# Fitting a minibinder to ThiN

The surface we are looking at belongs to the thiamine-phosphate synthase ThiN of Methanothermobacter thermautotrophicus. It combines loops bearing charges of both signs with strands bearing aromatic side chains, and a 65-residue minibinder covers it with strands and loops of its own.

The target: MMIMEIENVRRALEMISSAEDFGILIPEVRSNIVMARSNPCGPEDVVAVPGRITEFQGRAFACRDPEYGASSHMARFIIALNEHLPGRRSALNIKFDESIISICEDMGLVVSSYDRSREPDSVRDTEGGSIPWGVEEALRNSESPPDVIYHRGAWGKEPMIVLTGRDAVEVAELAIKILRKYKSLKGDTR

The starting binder: MSLEGLKVVGYSRDDDNGMQKFTFEDGRSLTLYLDPVSDDEYILFIAVRDKNKEIIYSEPIRFKV

The predicted pose of the binder on its target:
Amino acid sequence: MMIMEIENVRRALEMISSAEDFGILIPEVRSNIVMARSNPCGPEDVVAVPGRITEFQGRAFACRDPEYGASSHMARFIIALNEHLPGRRSALNIKFDESIISICEDMGLVVSSYDRSREPDSVRDTEGGSIPWGVEEALRNSESPPDVIYHRGAWGKEPMIVLTGRDAVEVAELAIKILRKYKSLKGDTR
Amino acid sequence: MSLEGLKVVGYSRDDDNGMQKFTFEDGRSLTLYLDPVSDDEYILFIAVRDKNKEIIYSEPIRFKV
Repeated sequence: MMIMEIENVRRALEMISSAEDFGILIPEVRSNIVMARSNPCGPEDVVAVPGRITEFQGRAFACRDPEYGASSHMARFIIALNEHLPGRRSALNIKFDESIISICEDMGLVVSSYDRSREPDSVRDTEGGSIPWGVEEALRNSESPPDVIYHRGAWGKEPMIVLTGRDAVEVAELAIKILRKYKSLKGDTR
Repeated sequence: MSLEGLKVVGYSRDDDNGMQKFTFEDGRSLTLYLDPVSDDEYILFIAVRDKNKEIIYSEPIRFKV
């Protein structure tokens, strides 16, 4: 069980690290890819990349192997999502771009979002409360379970797209498909 | 293009992401990331981004403590 989640994330990390130009999907705060155990209770139940995934010379780069307890933000995201969608155990954050949202919609993915300006003051003032609230809001805004959740940001908060899936290899495959379409679009608009 | 002589017009710190960001008057930014690699080794990533958030320079610096 524990070995399978770590190995799944390791394979996913190998896929995205090998993908040419994956760095163009890496946001300013960097990315992480996470895989939760079934019924996760806290960050110790979530595999992630210590030190995150950073853009370096156009590629995705990680300094350390995946391990449990290596993320706070993305762990809170997948725990909150998994509570509502138990089969959803993995997520990867990528940079926000309107073109990427359009690509996801054209691929037939279910896309939802939440609006940070609607975040209650009580949630904003509570450390760690924004991510669970945002996940619940995105689920409320969608009739079907979303594959992709995004937000456009707020003051001091970078806009973000989060890809979700059953495991990290599935999420990595999705990210690489998006990368290929995004690269084609950017090359054509030169 | 050099950052020499540009005024810093913004600063932010994101402890959760290990990130410090300096924004310059021309819209470029300098971001510092500090990450542990092992028990006694760290990497400092330095990234300069243009006004469109695209990286135009980056450098990883490994060091031991």

Every structure and outcome here is computed, so we are comparing predictions of binding, with nothing measured. In each trial, a script mutates the incumbent, the best design so far.

## Around the target's charged loop

Trial 1 is S29H, in the binder's third strand, and predicted affinity holds steady. Serine only grazes target E28, whereas histidine hydrogen-bonds to it. However, binder R49 loses its salt bridge to the same glutamate, so the changes may cancel. The starting design stays.

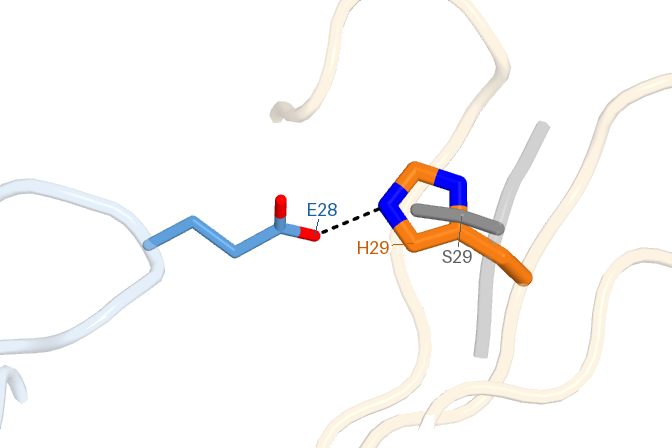
S29H beside target E28, with the old side chain gray, the new one orange and target residues blue. These views use one predicted model apiece and draw its polar contacts as dashes; the text goes by what most predictions agree on, which may be fewer bonds.

Trial 2 makes D35E on the same strand, and predicted affinity increases sharply. Both acids form a salt bridge with target R30 and touch target G51, but glutamate, a methylene longer, also reaches target C63. That reach plausibly lets the strands settle better, as binder T31 now meets target E28. This becomes the incumbent.

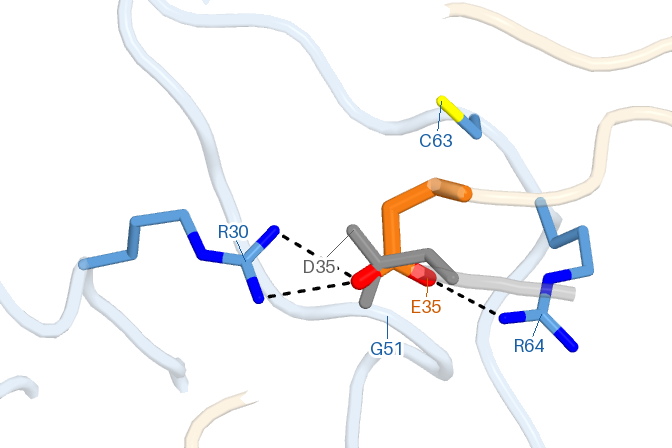
D35E with target R30, G51, C63 and R64.

Trial 3 combines M19R+Y33W+E54H, and the modelled interface deteriorates severely. In the incumbent, M19 rests against target E28, Y33 hydrogen-bonds to that residue's backbone, and E54 pairs with target K95 and K186. Tryptophan lacks tyrosine's hydroxyl and histidine lacks the negative charge, but the mutant cannot be placed reliably, so we cannot say which mutation is responsible. None is kept.

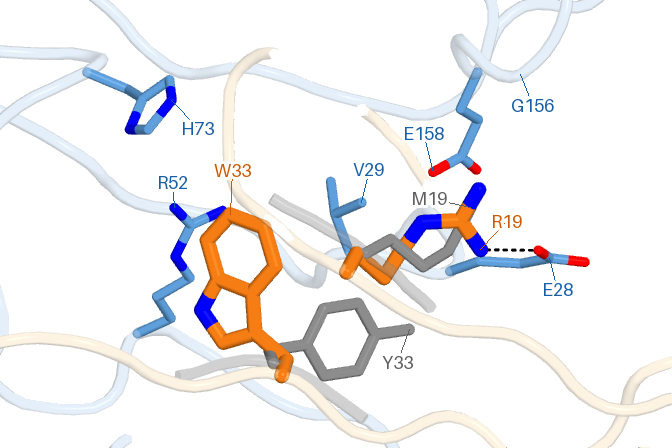
M19R+Y33W, with the old binder laid onto the new pose, near target E28, V29, R52 and H73.

## The aromatic patch and the polar contacts

Trial 4 brings P60L to the binder's fifth strand, and predicted affinity decreases. Proline lies against target F56 and Q57, leucine against F56 and F61. That looks like reasonable hydrophobic chemistry, but binder D16 loses its backbone hydrogen bond to target R52, and binder V37 leaves target C63. Perhaps fitting the branched side chain disturbs other contacts. The incumbent stands.

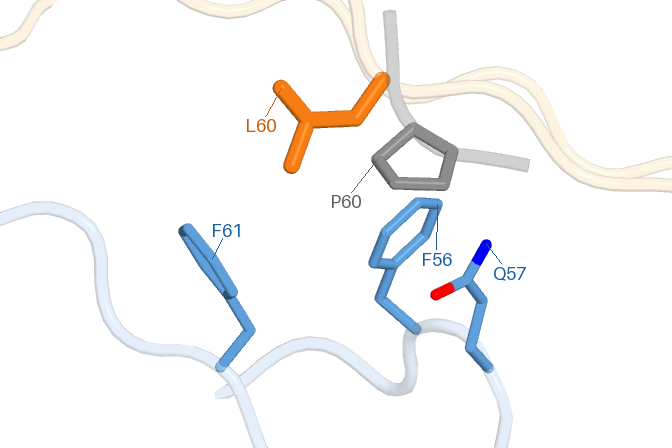
P60L with target F56, Q57 and F61.

With trial 5, S12T+G18N+P60M, the modelled interface improves. Binder position 12 has no lasting target contact before or after, and position 18 only brushes target R30. Methionine meets target F56 and F61, as leucine did, so reaching those rings cannot be the whole explanation. Its flexible, unbranched chain may fit more easily, though this trial cannot apportion credit. All three mutations carry forward.

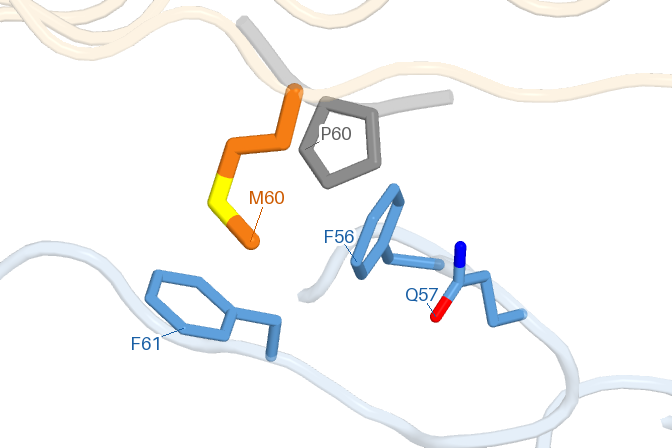
P60M with target F56, Q57 and F61.

Trial 6 tries Y33Q+E35Q+E54Q, and predicted affinity decreases steeply. Binder position 33 exchanges its hydrogen bond to the backbone of target E28 for one to V29. Position 35, now neutral, gives up the salt bridge with target R30 and hydrogen-bonds to R52, while position 54 remains marginal. The whole binder shifts, suggesting that the tyrosine and acid around target R30 help hold it in register. We keep the incumbent.

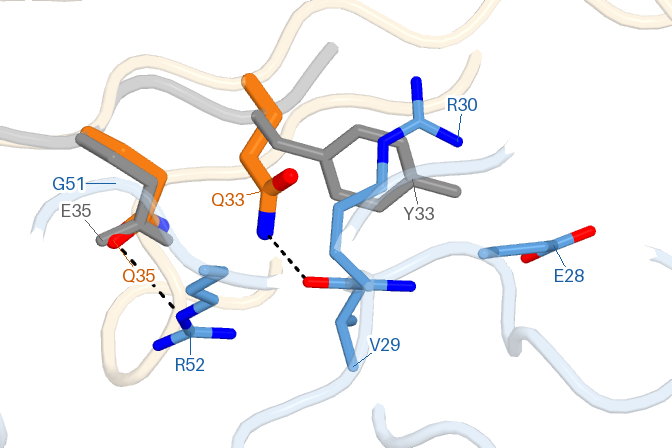
Y33Q+E35Q, with the old binder laid onto the new pose, near target E28, V29, R30, G51 and R52.

Trial 7 is the double reversion N18G+M60P, and the modelled interface deteriorates. Binder position 18 still only skims target R30, while proline keeps target F56 but misses F61. So N18, M60 or both contribute, with the contacts pointing toward methionine. Both stay.

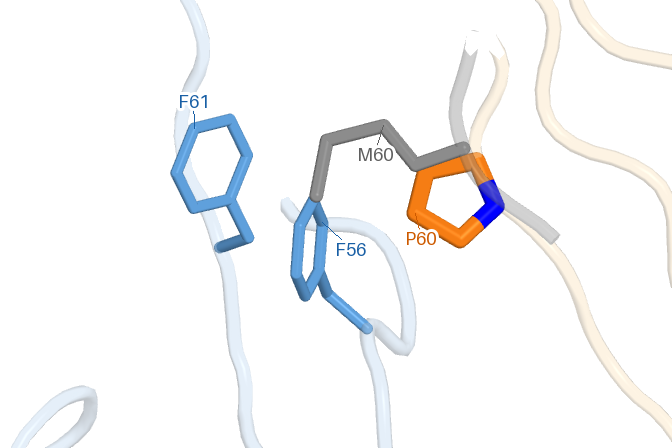
M60P with target F56 and F61.

## The binder's loops and periphery

Trial 8 places I55H in a binder loop, and predicted affinity is essentially unchanged. Isoleucine touches target E55; histidine does too, and adds a hydrogen bond to the backbone of target G23. A new hydrogen bond must replace bonds to water, which may explain why it buys nothing here. Isoleucine remains.

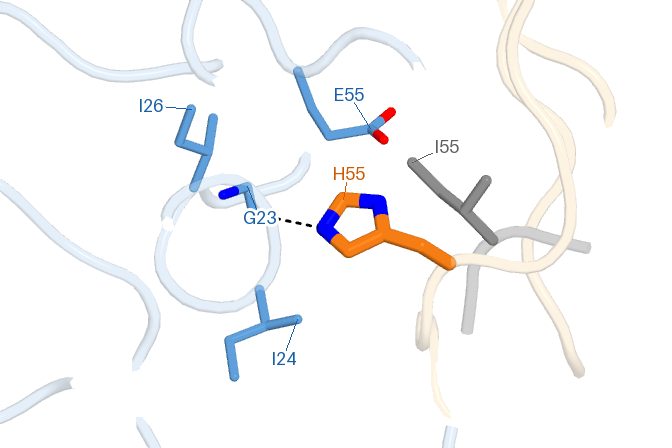
I55H with target G23, I24, I26 and E55.

In trial 9, N17W+K21N+V37E, the modelled interface deteriorates greatly. Binder N17 nestles against target V29 and R52, hydrogen-bonding to R52 and, through its own backbone, to R30. The bulky tryptophan keeps none of this. The shorter N21 loses lysine's salt bridge with target E28, and the charged E37 hardly meets target C63, where valine sat. Any of these losses could matter, and the set is dropped.

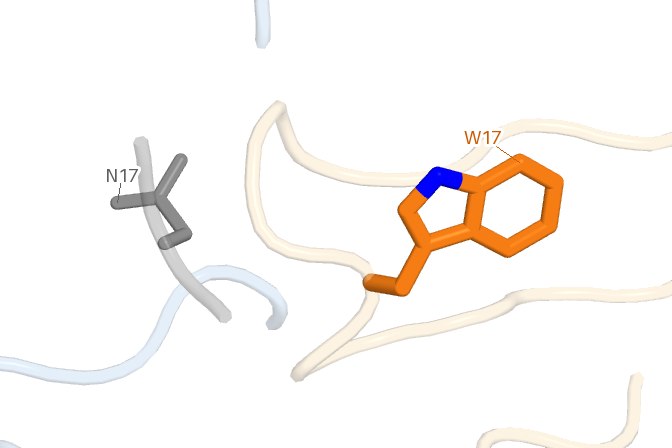
N17W, with the old binder laid onto the new pose and no target residue near enough to draw.

Trial 10, G10A+E41R+E59D, leaves predicted affinity about level. Binder positions 10 and 41, in the first and fourth strands, have no stable target contact in either form, and either acid at 59 merely grazes target F56. With so little contact at stake, little change makes sense. The incumbent is retained.

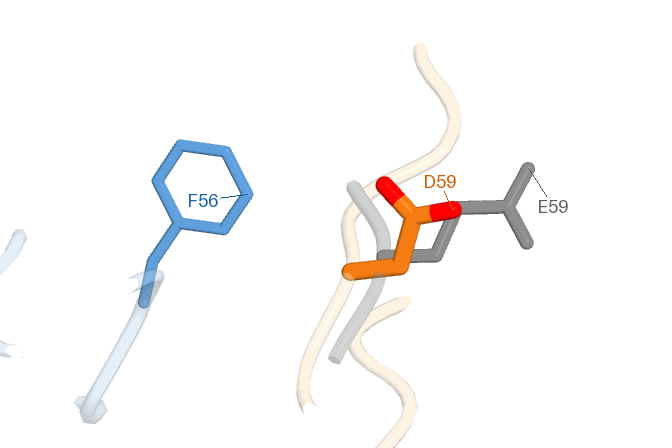
E59D beside target F56.

## The binder's strands and the loop at target R52

Trial 11 takes M19R alone, in the second strand, and predicted affinity decreases. Methionine lies against target E28 and V29, whereas arginine forms salt bridges with target E28 and E158. Why is that not enough? Possibly the charge is costly to strip of water, and binder T31 and I55 also lose their contacts with target E28 and E55, respectively. Methionine stays.

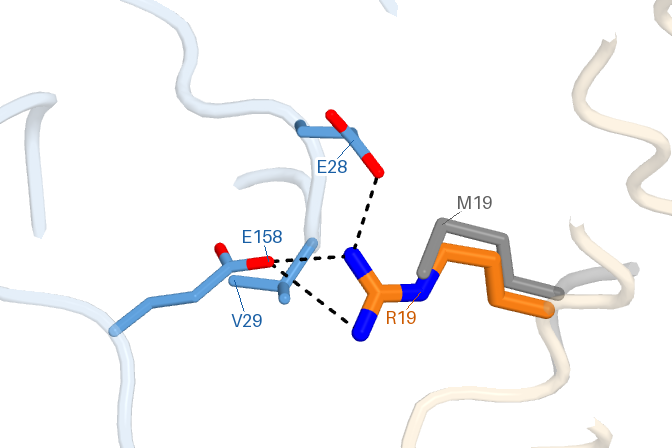
M19R with target E28, V29 and E158.

Trial 12 makes M19Q+P36K+M60K, and the modelled interface deteriorates. Binder Q19 trades methionine's packing for a hydrogen bond to the backbone of target E28. Position 36 stays on the fringe of target C63 and R64, while K60 still meets target F56 and F61 but brings a charge to them. Losing either nonpolar methionine could explain the result, and nothing carries forward.

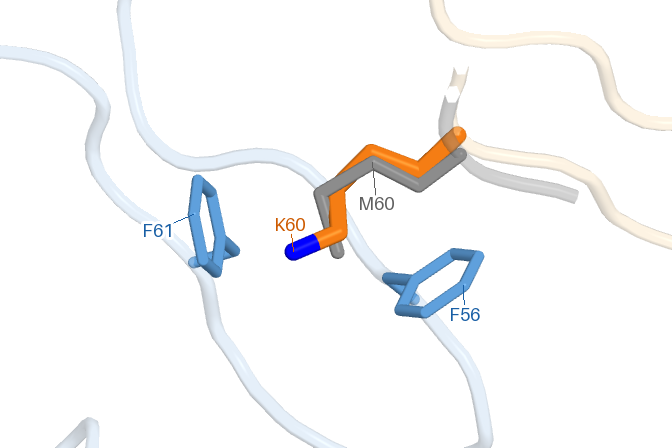
M60K with target F56 and F61.

For trial 13, A47Q+E59D, predicted affinity increases. Alanine, in the binder's fourth strand, makes no lasting target contact, but glutamine reaches target E55 and hydrogen-bonds to both its backbone and its side chain. Position 59 still only brushes target F56. Since E59D was also in the neutral trial 10, glutamine is the likelier contributor, though it is not tested alone. Both mutations enter the incumbent.

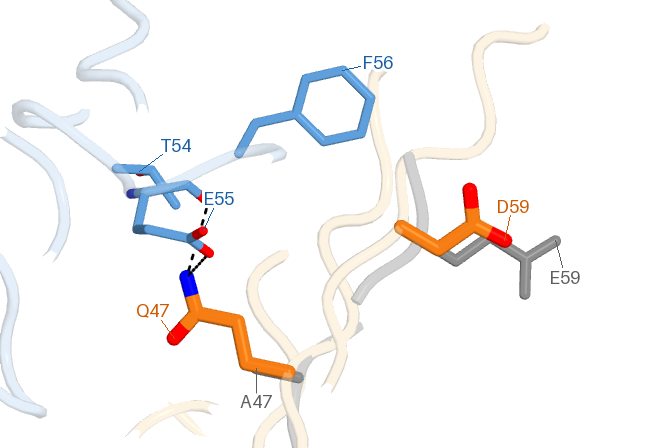
A47Q+E59D with target T54, E55 and F56.

Trial 14 is the reversion E35D, and predicted affinity decreases. Aspartate keeps the salt bridge with target R30 and touches target C63 in place of G51. Meanwhile, binder N17 loses its backbone hydrogen bond to R30, and binder V37 parts from C63. As in trial 2, length appears to matter even when charge is conserved. Glutamate stays.

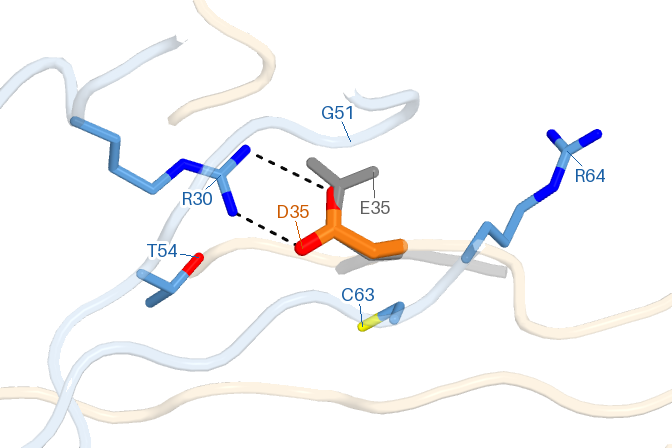
E35D with target R30, G51, T54, C63 and R64.

Trial 15 introduces N17R, and the modelled interface deteriorates. Arginine preserves this loop's contacts with target V29 and R30 and reaches target H73. However, it loses asparagine's hydrogen bond to target R52 and sets a positive charge beside that arginine, so repulsion is a likely cause. The incumbent holds.

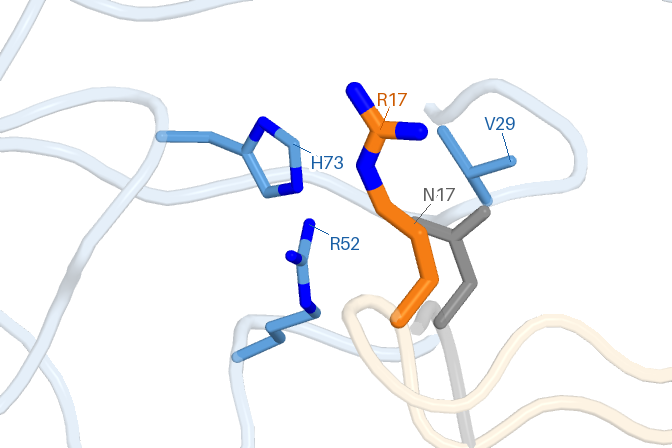
N17R with target V29, R52 and H73.

## The interface as a whole

The best design comes from trial 13. It carries S12T+G18N+D35E+A47Q+E59D+P60M, and its predicted affinity is far above that of the start.

Its sequence: MSLEGLKVVGYTRDDDNNMQKFTFEDGRSLTLYLEPVSDDEYILFIQVRDKNKEIIYSDMIRFKV

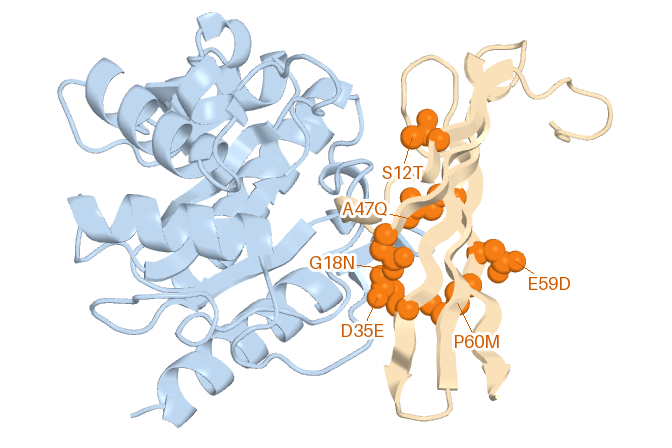
The final complex, with the target pale blue, the binder pale orange and side chains that differ from the start as orange spheres.

So what does this target want? At its charged loop, the predictions favor glutamate over aspartate at binder position 35, facing target R30, and that is our clearest lesson. They also favor nonpolar methionine at 19 against target E28. Binder Y33 and K21 offer that same glutamate a backbone hydrogen bond and a salt bridge, respectively, though their support comes only from combined mutations.

Beside target R52, the predictions favor a small, neutral amide at binder position 17. On the target's strands, again judging from combined mutations, they favor a glutamine at 47 that reaches target E55 and a flexible hydrophobic chain at 60 over target F56 and F61.

They disfavor arginine at binder position 17 or 19, leucine at 60, and swapping the tyrosine and acid around target R30 for glutamines. Above all, they favor new contacts that leave the existing fit largely intact: an extra salt bridge or hydrogen bond does not by itself ensure higher predicted affinity.